# Fitting a nanobody to the helices and strand of an RNase HI protein

How does a binder hold a surface that is partly greasy and partly charged? On this ribonuclease HI family protein from Staphylococcaceae, aromatic and aliphatic side chains lie among glutamates on helices, beside a strand and a short loop. Covering the nonpolar parts is generally favorable, but any polar group buried along the way needs a partner.

The target sequence is: MATVHIDAATRQNPHISVGAVIIKDETTHEFTSVFHHIDNNEAEWATLIFALEKSIELNIKQAIIYTDSQIVVDSIEKRFAKDPRFKQYLTTYVNYETKFDLLLVSFITREHNKHADHLAKTELYKYLNK

The starting nanobody (VHH) is: QVQLQESGGGLVQAGGSLRLSCAASGQTFSKLNMGWFRQAPGKEREFVALITRIVDITYYADSVQGRFTISRDNAETTVYLQMNSLKPEDTAVYYCAAAKGFVRRYPENYDYWGQGTQVTVSS

Computed backbone of the complex, before any changes:
Amino acid sequence: MATVHIDAATRQNPHISVGAVIIKDETTHEFTSVFHHIDNNEAEWATLIFALEKSIELNIKQAIIYTDSQIVVDSIEKRFAKDPRFKQYLTTYVNYETKFDLLLVSFITREHNKHADHLAKTELYKYLNK
Amino acid sequence: QVQLQESGGGLVQAGGSLRLSCAASGQTFSKLNMGWFRQAPGKEREFVALITRIVDITYYADSVQGRFTISRDNAETTVYLQMNSLKPEDTAVYYCAAAKGFVRRYPENYDYWGQGTQVTVSS
């Protein structure tokens, strides 16, 4: 079973988010992705999808994903998102879920998600100062 | 590096159909979400359709839902846009685009672009 930690960091002017994904299976893998024009809540969703894509590329069949986004966790548990922006991410999640034998998404506090938080913030800083 | 080349544009009467193709070359075609955007004169480039890289899940702009179909053939490294029931409002330059991440609405979230193909729908 792999453990996956995700977080997103967002800044204004310019409006940029960075999603960070840390996958621990036999080794530790770090990935980041830059997102334009989306707020932090949407960036958390986009980062979740990015994490699923990377996990599937690594041929991971069993994973638990930790996020500090209660909105994401609640929406997945309920299989429902009212906001049309999040509805499409949830739809993508549900279809990608079929690629796993076991996939869990669980809440984690920011204090227990420091690595993903730091990676997202560091890569955002680097991107903005290029 | 990925290079994208659109084809299949042209002039068509309202109510007609047209199929656009986007040939991709490079090392990472199967690792990319693929989409179509369009730009009419004096307007911003707008989202048309997206097909996801893991499972062929499709998303469409409201203005084309039910009329356009995006598909892809990974063996031919090609993405298609079947456009049916065309309207004069569909007149635009159509661009093939590819993205590493999944954010469908904004051109800035697409990493690679084709040069565009003109579609003109006459009354």

Nothing here is measured: the structures, and the effect of each sequence change, come from computer predictions. Residues are numbered sequentially along each chain, not by an antibody scheme. Every substitution is in the nanobody, and each mutant is compared with its parent, the best design so far.

## CDR1 and CDR2 along the helices

What does K31M do in CDR1, where the lysine has no steady contact with the target? Predicted affinity is lower. The methionine rests against target E57, but nanobody Y59 loses its hydrogen bond to the backbone of target T92. Removing a positive charge near a glutamate may also cost something.

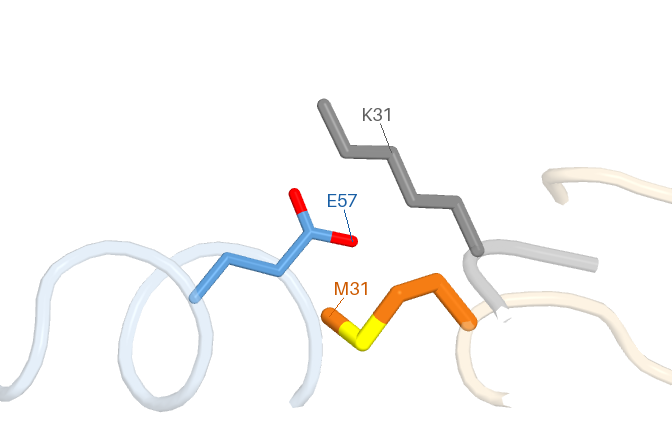
K31M beside target E57, with the old side chain in gray, the new one in orange and the target's residues in blue. In every panel, a dashed line is a polar contact in that particular model; the text counts only contacts that most of the models share.

How does I57M fare together with G101R? The CDR2 isoleucine lies against target T92, N95 and Y96, while the CDR3 glycine has no lasting contact. This mutant is predicted to bind far worse. It cannot be placed reliably on the target, and either substitution could be responsible.

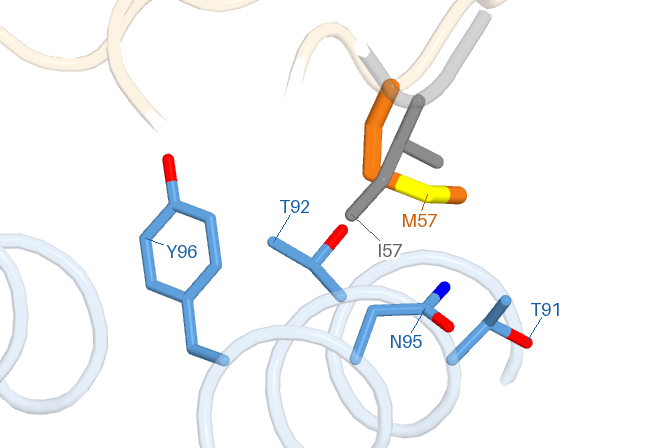
I57M with target T91, T92, N95 and Y96.

What about I54L with N109T? I54 nestles among target E53, I56, Y96 and K99, and N109, in CDR3, touches target H36 and hydrogen-bonds to its backbone. Predicted affinity drops sharply. No dependable binding geometry emerges, so the cost cannot be divided between the two sites.

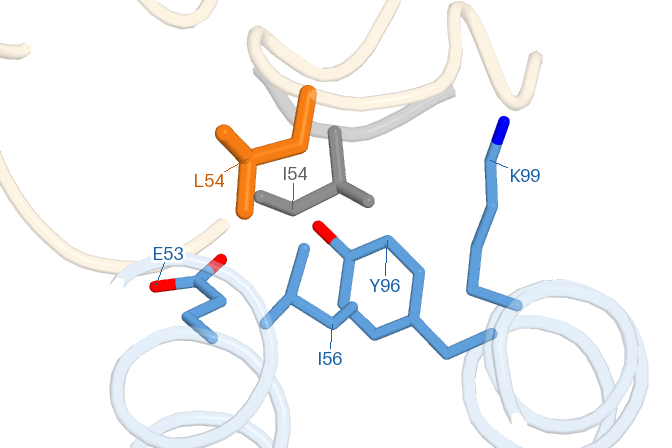
I54L among target E53, I56, Y96 and K99.

## CDR3 across the helices, strand and loop

What happens when G101S is paired with F102L, replacing the free glycine and a ring that rests on target I49 and Y89? Predicted affinity is about the same. The serine grazes target S33 and F35, and the leucine keeps I49 while trading Y89 for T92. Nanobody N33 loses its hydrogen bond to target E53, and Y59 no longer leans on target Q88. Gains and losses may cancel, and the parent is kept.

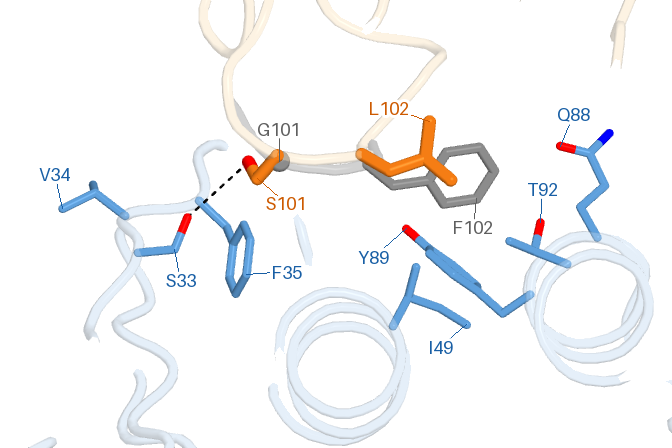
G101S and F102L near target S33, F35, I49, Y89 and T92.

Do R105L and N109Y suit this surface? R105 forms a salt bridge with target E42 and lies against target R85, while N109 holds the backbone of target H36. The pair is predicted to bind much worse, with no trustworthy placement. Neither new side chain could reproduce the polar interaction it replaces, which may be why.

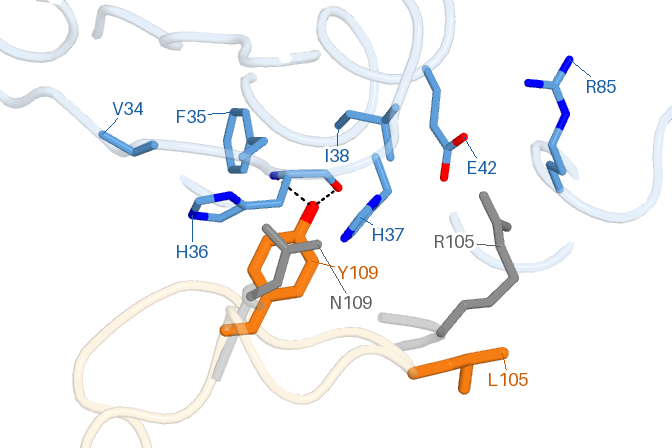
R105L and N109Y with target H36, E42 and R85.

What comes of combining R53P with N109I? The CDR2 arginine forms salt bridges with target E53 and E57, and the asparagine is the same partner of target H36. Predicted affinity is far lower, and the complex is too uncertain to read. Proline restricts the backbone and isoleucine has no side-chain hydrogen bonds to offer, so both are suspects.

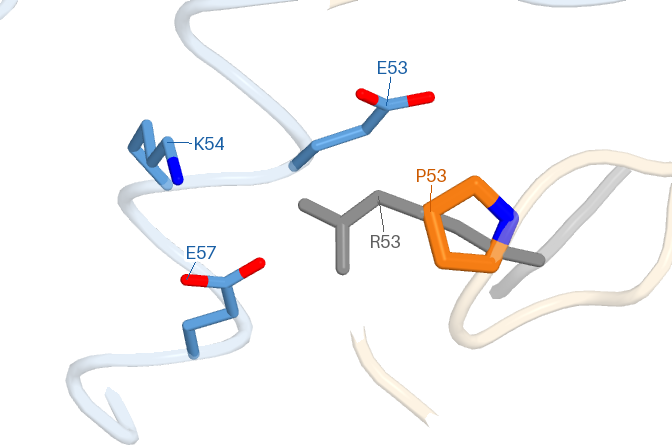
R53P near target E53, K54 and E57.

How does F102L behave alongside Y106R? The phenylalanine covers target I49 and Y89, and the tyrosine lies on the target's loop at H37 and I38. This mutant is predicted to bind far worse and finds no reliable position. Since F102L was tolerated with G101S, suspicion leans toward Y106R.

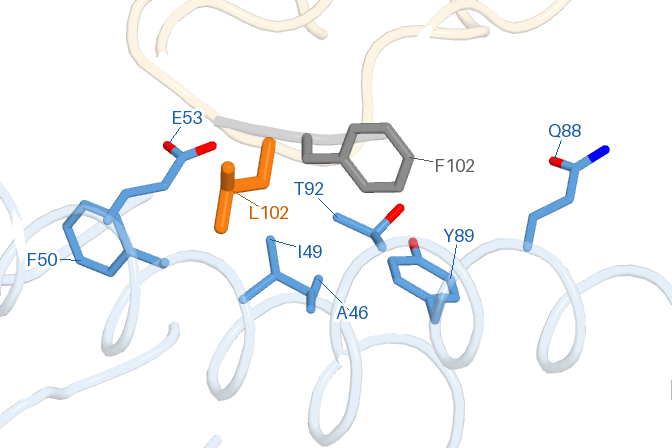
F102L among target I49, F50, Y89 and T92.

## The helical face and the loop beside the strand

What does I57M do alone, at the spot against target T92, N95 and Y96? Predicted affinity falls steeply, and the nanobody has no convincing placement. Methionine is also nonpolar, but longer and more flexible, so this patch probably favors isoleucine's compact, branched shape.

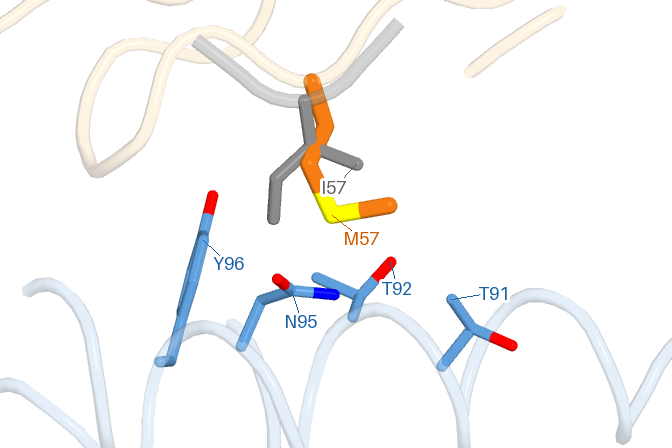
I57M against target T92, N95 and Y96.

And Y106Q alone, changing the ring that covers target H37 and I38? It is predicted to bind much worse, again without a dependable complex. A flexible amide is likely a poor substitute for a broad, flat surface against histidine and isoleucine.

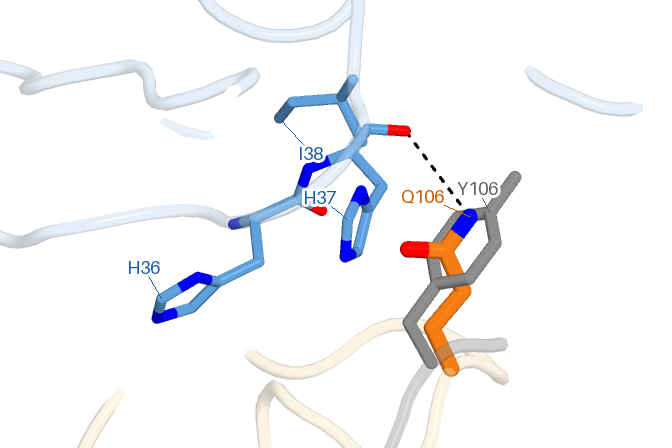
Y106Q beside target H36, H37 and I38.

What follows from I54V with R105E? The isoleucine touches target E53, I56, Y96 and K99, and the arginine pairs with target E42. Predicted affinity is lower. Valine keeps those neighbors except K99, while the glutamate has no steady partner and is plausibly repelled by E42. Hydrogen bonds also vanish, from nanobody N33 to target E53 and from nanobody Y59 to the backbone of target Q88 and T92. Either substitution may contribute.

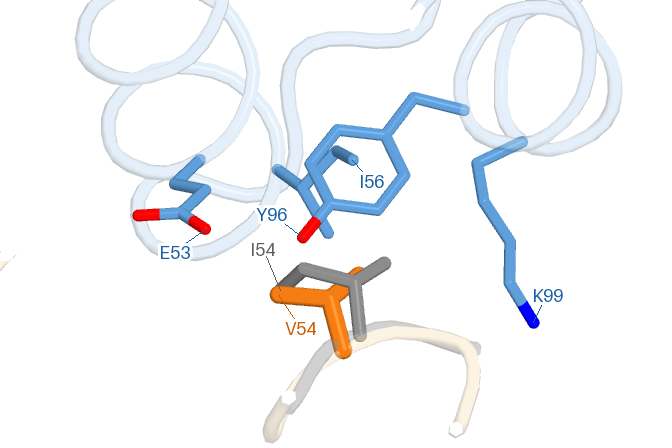
I54V with target E53, I56, Y96 and K99.

## The glutamates and the Q88 region

How do R53H and R104V fare together? R53 bridges to target E53 and E57, and R104, in CDR3, touches and hydrogen-bonds to target Q88. This mutant is predicted to bind better, and it becomes the parent. The histidine rests on E53 without the salt bridges, and the valine makes no steady contact. The contacts do not explain the gain, and neither substitution can take the credit alone.

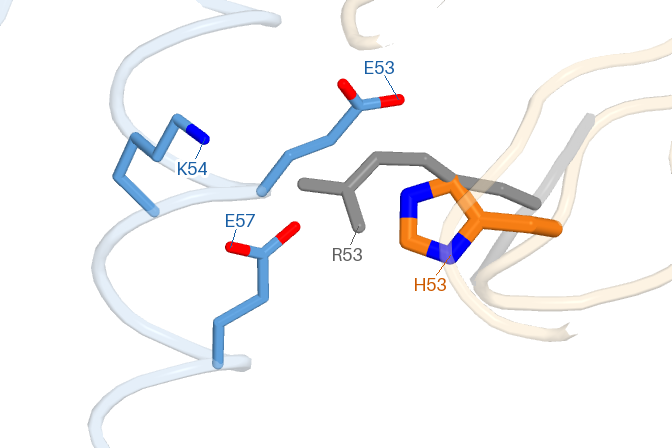
R53H near target E53, K54 and E57.

What is the effect of Y59A with Y106T? Y59, in CDR2, lies on target Q88 and hydrogen-bonds to its backbone and to target T92, while Y106 covers target H37 and I38. Predicted affinity is far lower. The alanine only brushes Q88, and the threonine scarcely reaches target H36. Both seem too short to do a tyrosine's work, though their costs cannot be separated.

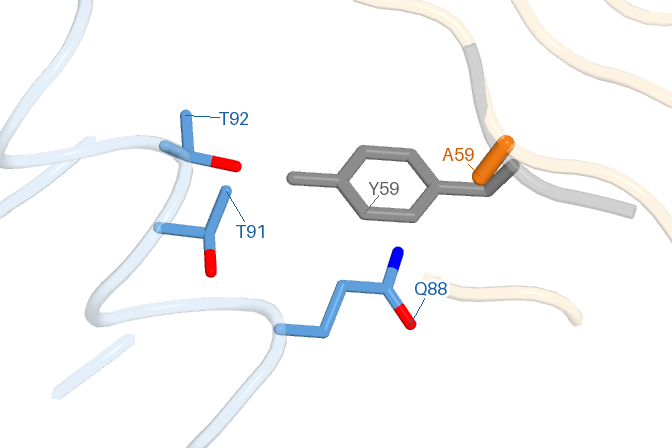
Y59A with target Q88, T91 and T92.

## The strand and the surrounding rim

What does N109T do by itself, where the asparagine bonds to the backbone of target H36? It is predicted to bind far worse. Threonine hardly meets H36, and a new hydrogen bond from nanobody R105 to target Q88 does not compensate. Asparagine's amide apparently has the right reach and geometry, which fits the poor showing of the earlier mutants carrying threonine, tyrosine or isoleucine here.

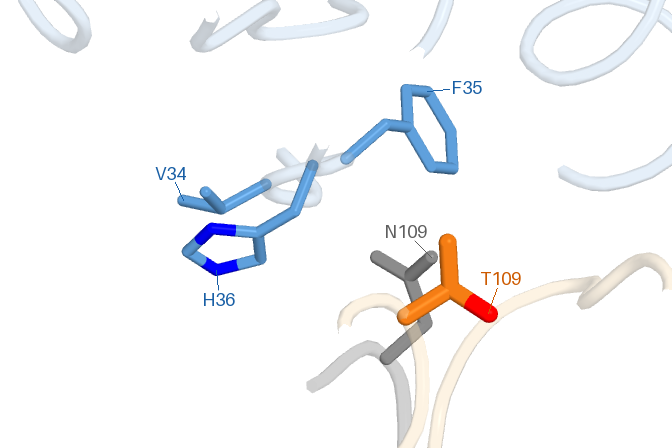
N109T beside target V34, F35 and H36.

How does K31M fare with V55A? In this parent, K31 just grazes target E57, and V55, in CDR2, rests on target Y96 and K99. Predicted affinity is higher, and both substitutions are carried forward. The methionine settles against E57, the alanine only skims K99, and nanobody I57 loses touch with target T92. K31M alone was unfavorable in the starting design, so the gain may come from V55A, the combination or the changed parent. The contacts do not settle it.

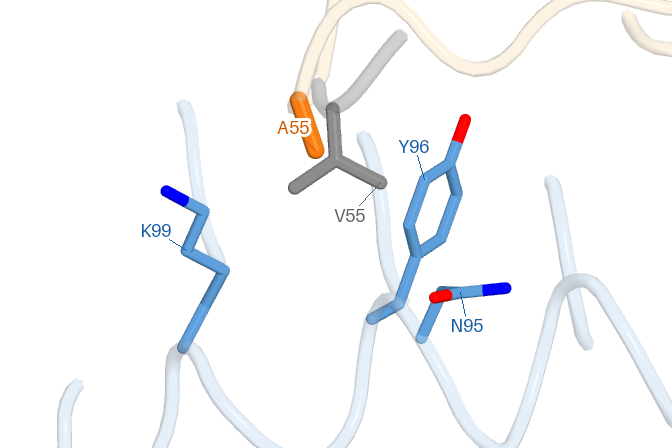
V55A near target N95, Y96 and K99.

What about V104N with E108S in CDR3? The valine now lies against target Q88, while the glutamate touches target H36 and H37 and hydrogen-bonds to H37. Predicted affinity is essentially unchanged, so the parent stays. The asparagine bonds to target E42 and Y89, the serine keeps only H36, and the nanobody shifts. Its I57, Y59 and F102 pick up target T92, K87 and F35, respectively, while its M31, N33 and H53 lose their contacts with target E57 or E53. This looks like an even trade.

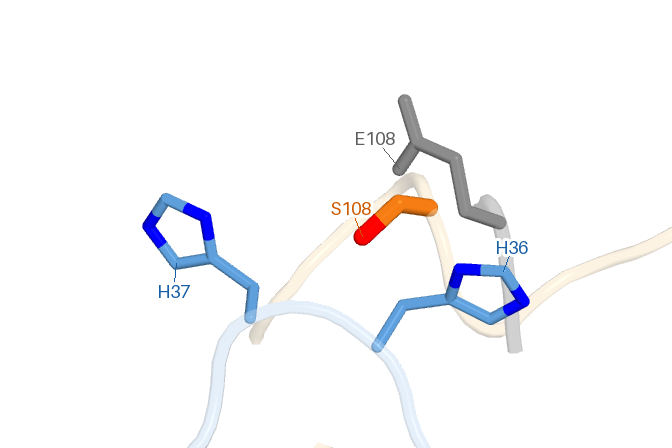
E108S with target H36 and H37.

What does G101R do alone, replacing a glycine that only brushes target S33 and F50? The mutant is predicted to bind better and is kept. The arginine hydrogen-bonds to target S33 and the backbone of V34, and lies across F35 and F50. Nanobody Y59 regains backbone bonds to target Q88 and T92, and the backbone of F102 bonds to target E53, although H53 and V103 lose contact with target E53 and I38, respectively.

Arginine likely suits this spot because its long stem covers aromatic rings while its tip reaches polar partners. Its earlier pairing with I57M, which was very unfavorable alone, could have masked such a benefit.

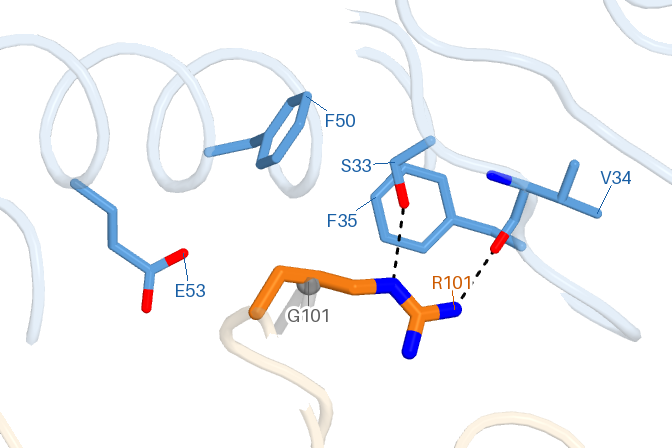
G101R with target S33, V34, F35, F50 and E53.

## What this target asks of a binder

The best design carries K31M, R53H, V55A, G101R and R104V. It is predicted to bind far better than the starting nanobody, with a confidently modelled interface.

Its sequence is: QVQLQESGGGLVQAGGSLRLSCAASGQTFSMLNMGWFRQAPGKEREFVALITHIADITYYADSVQGRFTISRDNAETTVYLQMNSLKPEDTAVYYCAAAKRFVVRYPENYDYWGQGTQVTVSS

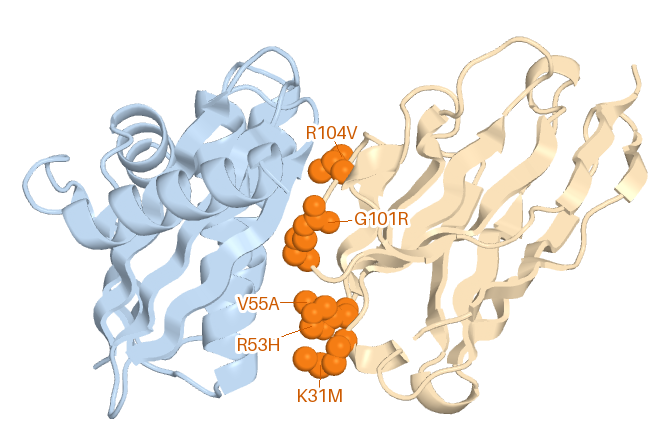
The final complex, with the target in pale blue, the nanobody in pale orange and side chains that differ from the start as orange spheres.

Along the target's strand and loop, the predictions favor a long hydrogen-bond donor at nanobody position 101, asparagine at 109 for the backbone of target H36, and tyrosine at 106 over target H37 and I38. On the helices, they favor isoleucine at 57 against target N95 and Y96. Each of these preferences is backed by a single substitution.

With support only from paired changes, they also favor keeping nanobody I54 among target E53, I56, Y96 and K99, Y59 on target Q88 and T92, and R105 opposite target E42. Position 102 appears to accept phenylalanine or leucine against target I49.

The changes to avoid are methionine at 57, loss of the ring at 106, loss of the amide at 109 and, less certainly, a negative charge at 105. Not every charge on the target needs a counter-charge: the best predicted binder does without the starting salt bridges to target E53 and E57.